Designing a nanobody against the molybdopterin synthase sulfur carrier subunit

The target is the molybdopterin synthase sulfur carrier subunit from Strongyloidea.

Target sequence: MGEEVEVRVLFFGKARELMECEEVKTRLPRVLPYEKLKEMIFTQLFEALNCISASCVLAVDLKYANKDEIVKLNPLSEIAVIPPLSGG

Starting nanobody, numbered sequentially rather than by an antibody scheme: EVQLVESGGGVVQPGGSLRLSCAASGFTDDNDRMYWYRQAAGIERELIARISRNGDTFYVDSVKGRFTISRDNSENTMYLQMNSLRAEDTGLYYCAKLQVDYEYFQIYKIWGQGTLVTVSS

Computed backbone of the complex, before any changes:
């Protein structure tokens, strides 16, 4: 469908604990809706994160996207999985 | 508060070498990714290398094979070894670090002041 690009996904806080690593490389479509990106991250690619998916936010290239936005990725892109403050 | 201070810049002949340092204070240890950027006159800052806390590295093509990024986590210091320097490498070199604010779901870069590298004959 669309072209894919290899990007880095960064895990913070509880997400890092669940994944047992700080980052992974993965291939994602260059252009996709934000809601599809969340589905791929939390349901398709990284099942360990499913239990916190409702409480996490994704930042793409240091920017947060609105639910309706289209995300554009390039080889230098970084996707940050940011859980809420856990109180410690 | 995190602060970054670069050092090691100077004037060097083409083909020469320099080693830049970036000392960090107030560090948090959560996903501690660090970067080197450079800025030539009249141009936006460009990424040249990045390193994760575990030592995984990335280089843009223009410096690959000539520059080596490294870090010493016990000293909270990142380094950039620059070999085979060219006139095109002249510019202001900045280090940067990812910072996460979990309360407001903010992620951003903290920047140093920069250190000047001049490659000239």
């Amino acid at each position: 469908m669309g072209e894919e690009v290899e990007v880095r996904v960064l895990f913070f806080g509880k997400a890092r604990e669940l994944m047992e690593c700080e980052e992974v490389k993965t291939r994602l479509p260059r252009v996709l809706p934000y809601e599809k990106l969340k589905e791929m991250i939390f349901t398709q690619l990284f099942e360990a994160l499913n239990c916190i998916s409702a409480s996490c936010v994704l930042a793409v290239d240091l920017k947060y996207a609105n639910k309706d936005e289209i995300v554009k990725l390039n080889p230098l892109s970084e996707i940050a999985v940011i859980p809420p403050l856990s109180g410690g | 508060e995190v602060q970054l201070v670069e050092s090691g810049g100077g004037v060097v002949q083409p083909g020469g070498s320099l080693r830049l340092s970036c000392a960090a204070s107030g560090f948090t240890d959560d996903n501690d990714r660090m970067y080197w950027y450079r800025q030539a006159a009249g141009i936006e800052r460009e990424l040249i290398a990045r390193i994760s806390r575990n030592g995984d590295t990335f280089y843009v093509d223009s410096v690959k094979g000539r520059f080596t990024i490294s870090r010493d986590n016990s000293e909270n210091t990142m380094y950039l070894q620059m070999n085979s320097l060219r006139a095109e490498d002249t510019g202001l070199y900045y280090c940067a670090k990812l910072q996460v604010d979990y309360e407001y779901f903010q992620i951003y870069k903290i920047w140093g002041q920069g250190t000047l590298v001049t490659v000239s004959s």

Every structure here, and every gain or loss in binding, is a computational estimate rather than a measurement.

The first step makes three conservative substitutions in the nanobody: R50K and D56E in CDR2, and I107L in CDR3. Together they are predicted to be harmful. Neither the starting design nor the variant can be placed reliably on the target, so contacts cannot explain why. The starting design remains the parent sequence, the best so far and the one each step builds on.

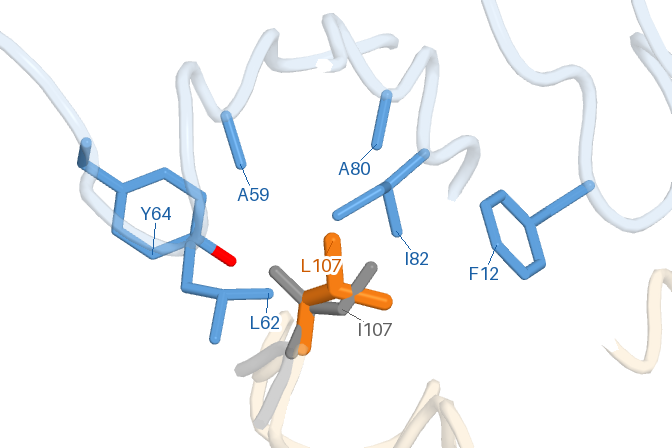
I107L near target F12, L62 and I82, with the old side chain in gray, the new one in orange and target residues in blue. These views use one predicted model apiece and draw its polar contacts as dashes; the discussion ignores those that don't recur across predictions.

Next come R33K in CDR1 and L98W and Q106F in CDR3, and predicted binding is reduced. Position 33 keeps its positive charge while CDR3 gains aromatic bulk, but no dependable binding mode emerges.

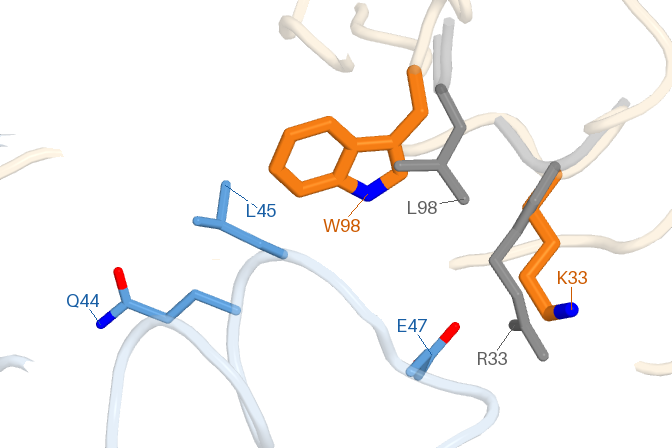
R33K and L98W near target Q44, L45 and E47, with the old binder overlaid on the new pose.

Pairing Y102I with I107W is predicted to be harmful. This removes an aromatic side chain from one part of CDR3 and adds a larger one further along, leaving the nanobody's placement uncertain.

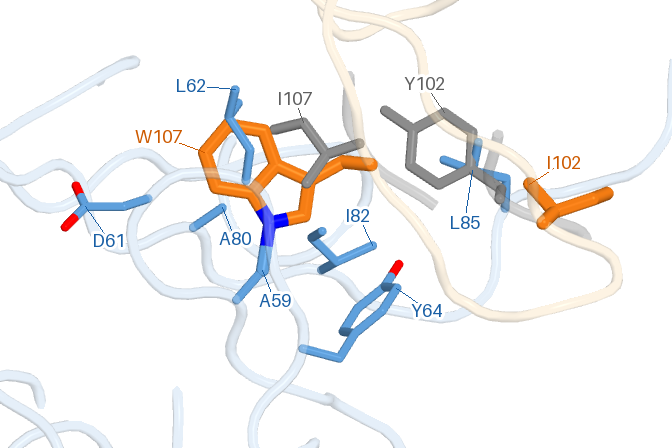
I107W and Y102I with target L62, Y64, I82 and L85.

With R33S in CDR1 and S52I and D56Y in CDR2, predicted binding falls. The loops lose charges and CDR2 becomes more hydrophobic, without producing a complex firm enough to interpret.

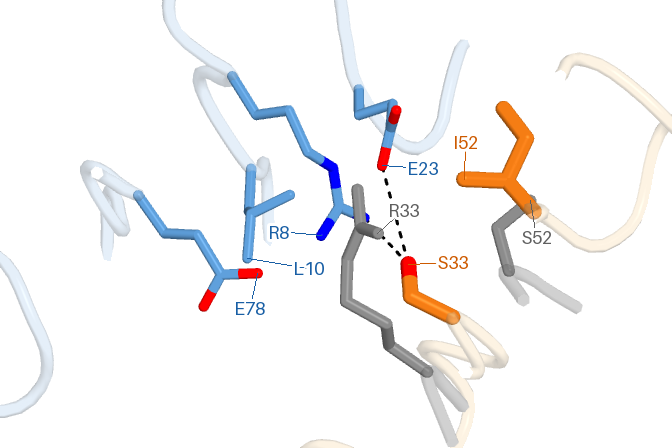
R33S and S52I beside target R8, L10, E23 and E78.

The fifth step combines D30Q and N31Y in CDR1 with V100F in CDR3, and it reduces predicted binding. An acid is neutralized and aromatic rings replace smaller side chains, but where they would meet the target is unresolved.

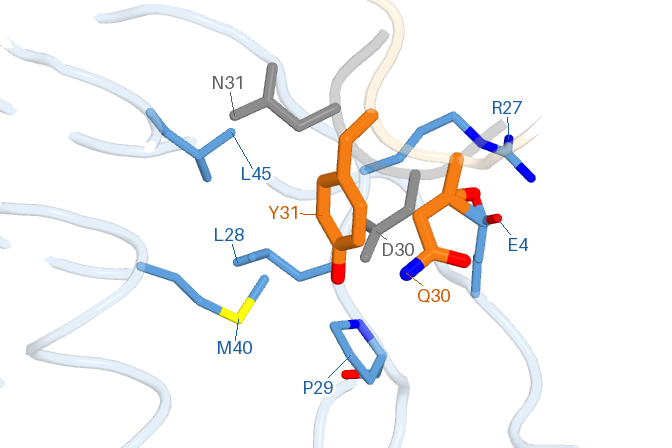
N31Y and D30Q near target R27, L28 and M40, with the old binder overlaid on the new pose.

Y35D in CDR1 and R50I in CDR2 are predicted to do harm as a pair. Both shift the nanobody toward negative charge, though there are no trustworthy contacts to link that to the result.

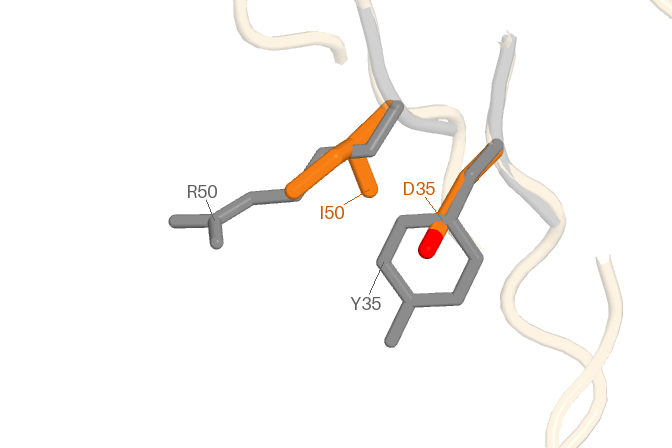
R50I and Y35D, with the old binder overlaid on the new pose and no target residue close enough to draw.

R33Q on its own lowers predicted binding. Glutamine is polar but shorter than arginine and uncharged, so reach or charge may matter at this CDR1 position. Without a reliable structure, that is only an inference.

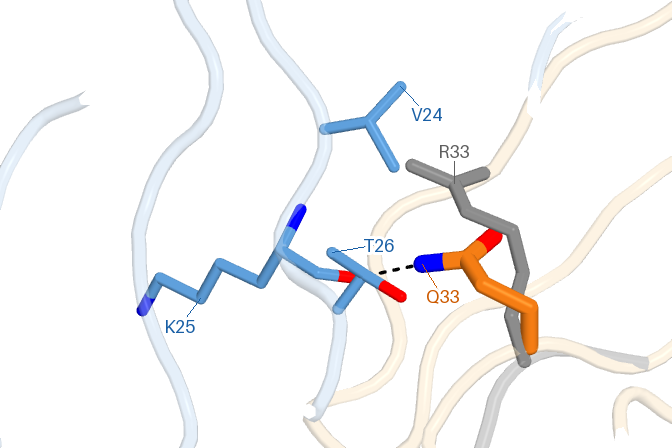
R33Q near target V24, K25 and T26, with the old binder overlaid on the new pose.

D30Q returns, now with Q106W in CDR3, and the combination is predicted to be harmful. The binding mode is again too uncertain to supply a reason, and the parent sequence is still the starting design.

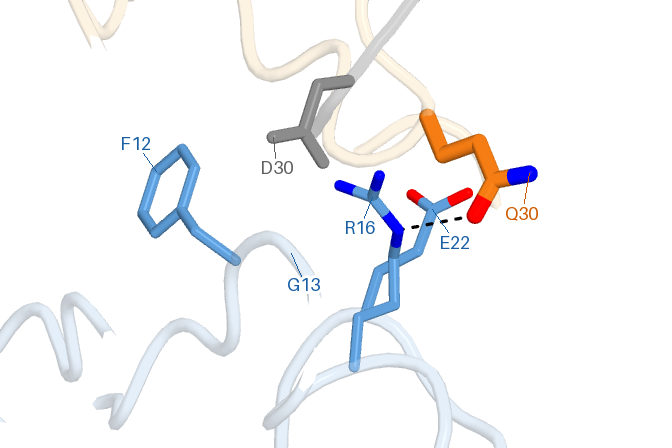
D30Q with target F12, G13, R16 and E22.

The ninth step changes neighbors in CDR3, Y102L and E103R, and predicted binding is improved. The nanobody now has a credible position on the target. Its L102 lightly brushes a largely nonpolar patch formed by target F12, G13, I82, P83 and L85, while its R103 rests against target L85.

Leucine may fit this patch more easily than the larger tyrosine, and arginine's long hydrocarbon stem can lie along a nonpolar side chain. Neither substitution is tested alone, so the credit cannot be divided. Both enter the parent sequence.

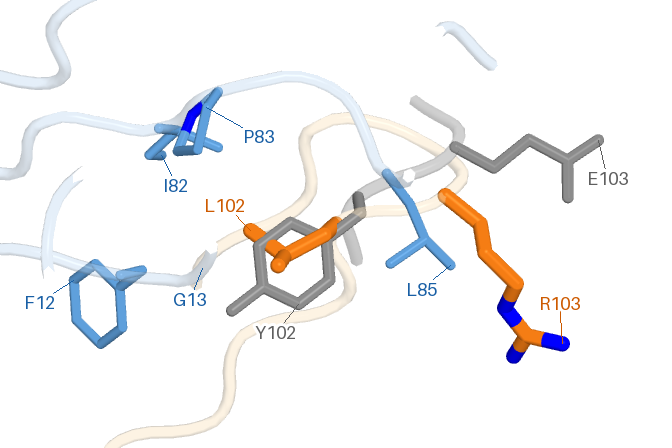
Y102L and E103R with target F12, G13, I82, P83 and L85.

Y35R in CDR1 together with R50S in CDR2 is predicted to be very harmful. In the parent sequence both positions converge on target E78: nanobody Y35 hydrogen bonds to it, and nanobody R50 forms a salt bridge with it while also bonding to the backbone of target L76.

The variant has no reliable placement. Although an arginine at 35 might seem a good partner for a glutamate, the result suggests that this polar network needs a particular geometry as well as a positive charge. The pair is dropped.

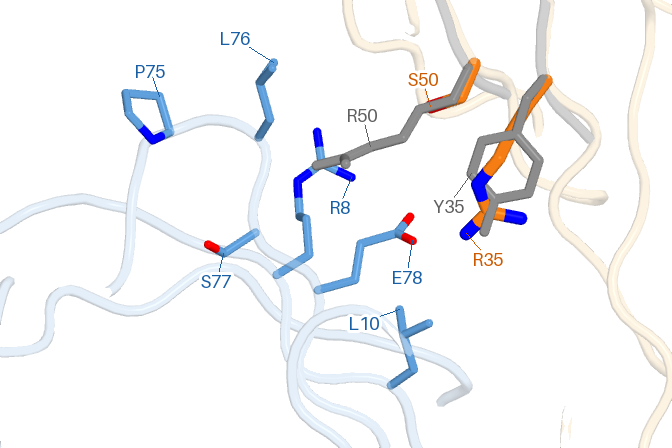
R50S and Y35R near target R8, L76 and E78, with the variant overlaid on the earlier design's pose.

With the single CDR3 substitution F105Q, the modelled interface improves greatly. The phenylalanine lies against target V57, I82, P83 and P84, and its backbone hydrogen bonds to target Y64. Glutamine keeps all of this and adds hydrogen bonds to the backbone of target S55 and I82. Elsewhere, nanobody L102 gains a backbone-to-backbone bond with target L85, and nanobody D30 gains hydrogen bonds to target G13 and R16.

The likely lesson is that a site lined with hydrophobic side chains can still expose polar backbone groups, which an amide can satisfy and a phenyl ring cannot. F105Q is carried forward.

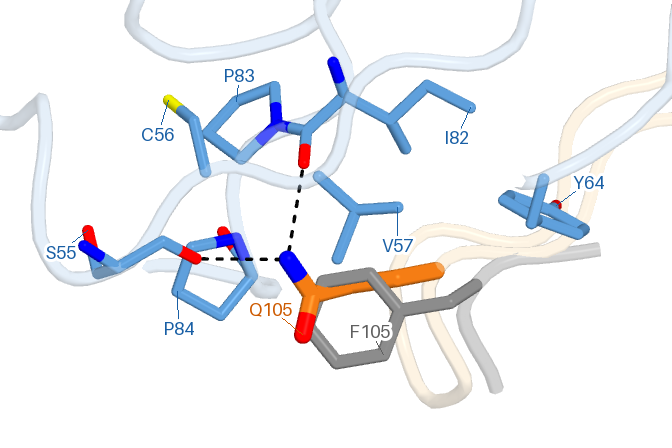
F105Q among target S55, V57, Y64, I82, P83 and P84.

R33P in CDR1 and L102V in CDR3 follow, and the modelled interface deteriorates sharply. Nanobody R33 forms salt bridges with target E23 and E78 and leans on target L10, whereas proline only grazes E23. Valine at 102 still meets target L85 but loses the backbone hydrogen bond to it.

A new salt bridge from nanobody D32 to target R16 apparently cannot compensate, and nanobody D30 and N31 loosen their hold on target G13 and F12, respectively. Losing the arginine is a plausible cause, consistent with R33Q, but the valine may contribute too. Neither is kept.

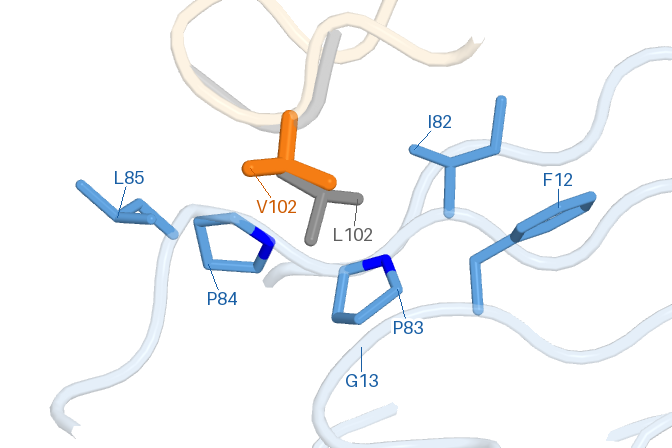
L102V with target F12, I82, P83 and L85.

The next step introduces S52R in CDR2 with L102I and I107R in CDR3. Predicted binding is greatly reduced, and the parent sequence stands. Before the change, nanobody S52 only skims target E23, L102 sits against target L85, and I107 nestles among target F12, L62 and I82.

Putting a charge into that last, hydrophobic cluster is probably costly. However, the variant cannot be positioned with confidence, and the other substitutions may share the blame.

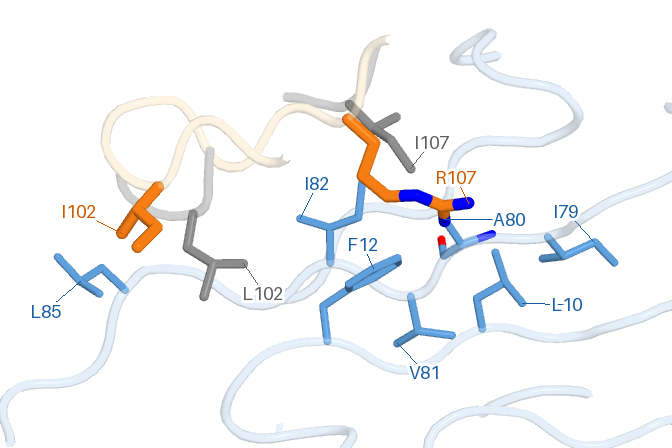
I107R and L102I near target F12, I82 and L85, with the variant overlaid on the earlier design's pose.

R53I and F58N in CDR2, along with K109L in CDR3, are predicted to be helpful. Isoleucine at 53 stays in contact with target E22, giving up a salt bridge there but removing a positive charge from beside target R16. Asparagine at 58 preserves the contact with target L76 and adds a hydrogen bond to target R8. Leucine at 109 meets target L62 as lysine does, and may be a better match for that nonpolar side chain.

Nanobody L47 and R50 also settle against target L76, while nanobody D30 loses its hydrogen bonds to target G13 and R16, suggesting those are dispensable. Less repulsion, the new bond and better packing could each contribute. All three substitutions join the parent sequence.

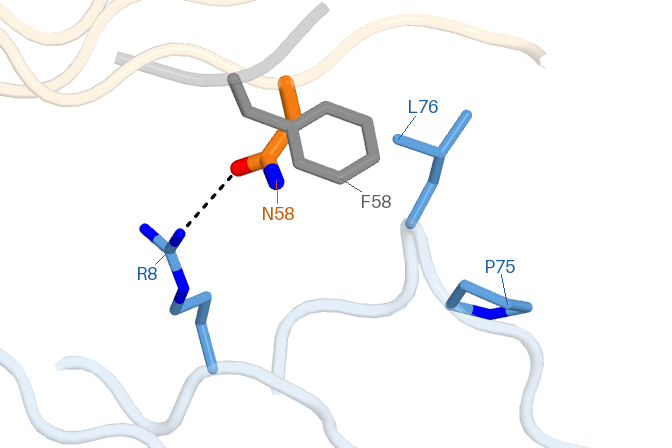
F58N beside target R8, P75 and L76.

When L98I and Q105M are made in CDR3, the modelled interface deteriorates. Position 98 trades its contact with target F12 for one with target L62. Methionine at 105 fills much the same space as glutamine and also touches target C56, but the hydrogen bonds to the backbone of target S55 and I82 disappear. Nanobody I107 also loses its backbone bond to target Y64.

This fits the idea from F105Q that nonpolar contact alone serves position 105 less well, although L98I may account for some of the loss. The parent sequence is retained.

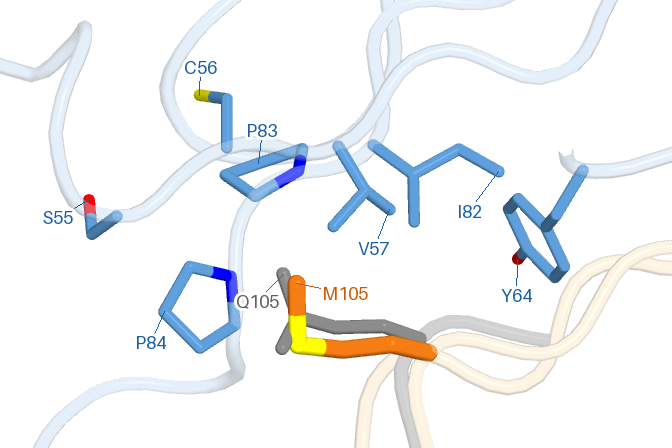
Q105M among target S55, C56, V57, Y64 and I82.

Combining N31L and Y35H in CDR1 with I107D in CDR3 cuts predicted binding severely. In the parent sequence, nanobody N31 has only glancing contact with target F12, but Y35 bonds to target E78 and I107 occupies the hydrophobic cluster.

The variant has no dependable binding mode, so any explanation is tentative. Aspartate would be costly to bury at 107, much like arginine, and the shorter histidine may not reach target E78.

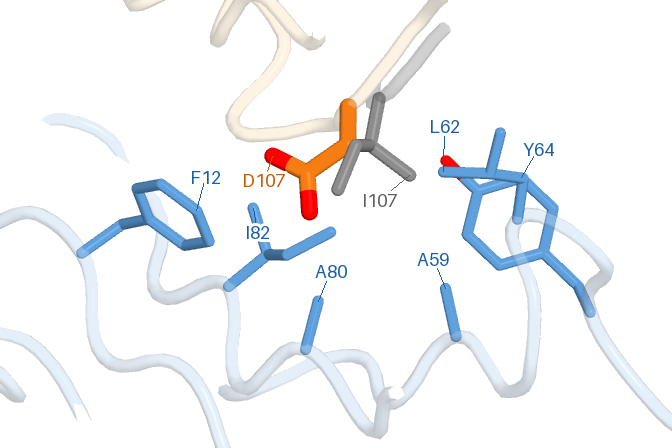
I107D near target F12, L62, Y64 and I82, with the variant overlaid on the earlier design's pose.

The best design overall comes from the fourteenth step and carries R53I, F58N, Y102L, E103R, F105Q and K109L. Its predicted binding is greatly improved over the start, and its interface is modelled with confidence.

Final sequence: EVQLVESGGGVVQPGGSLRLSCAASGFTDDNDRMYWYRQAAGIERELIARISINGDTNYVDSVKGRFTISRDNSENTMYLQMNSLRAEDTGLYYCAKLQVDLRYQQIYLIWGQGTLVTVSS

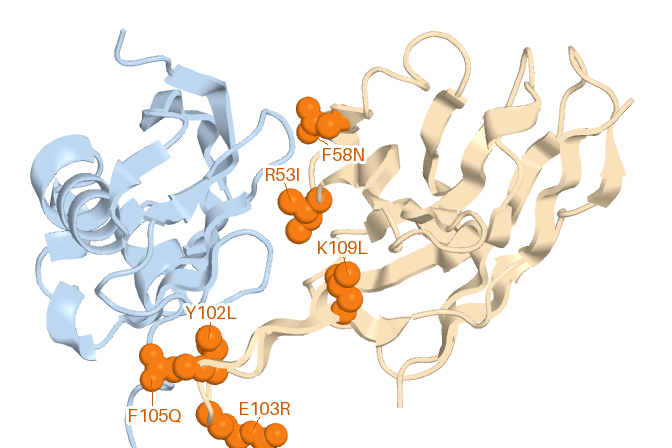
The whole final complex, with the target in pale blue, the nanobody in pale orange and side chains that differ from the start as orange spheres.

Against this target, the predictions favor a CDR3 that covers the nonpolar surface with aliphatic side chains. Nanobody L98 and V100 meet target F12, L102 meets target L85, L109 meets target L62, and I107 sits among target F12, L62 and I82. Within that stretch they favor glutamine at 105, whose amide can bond to the backbone of target S55 and I82. It is the only gain traced to a single substitution.

The other loops supply a polar network. Nanobody R33, Y35 and R50 gather around target E78, with R33 also reaching target E23, while nanobody D56 and N58 engage target R8. Framework residues L47 and V60 add nonpolar contact with target L76, and an uncharged side chain at 53 appears to suit the neighborhood of target R16.

The predictions disfavor replacing the partners of target E78, placing either charge at 107, or using a nonpolar side chain at 105. Most of those warnings rest on combined substitutions, so they are firmer as a pattern than as verdicts on individual residues.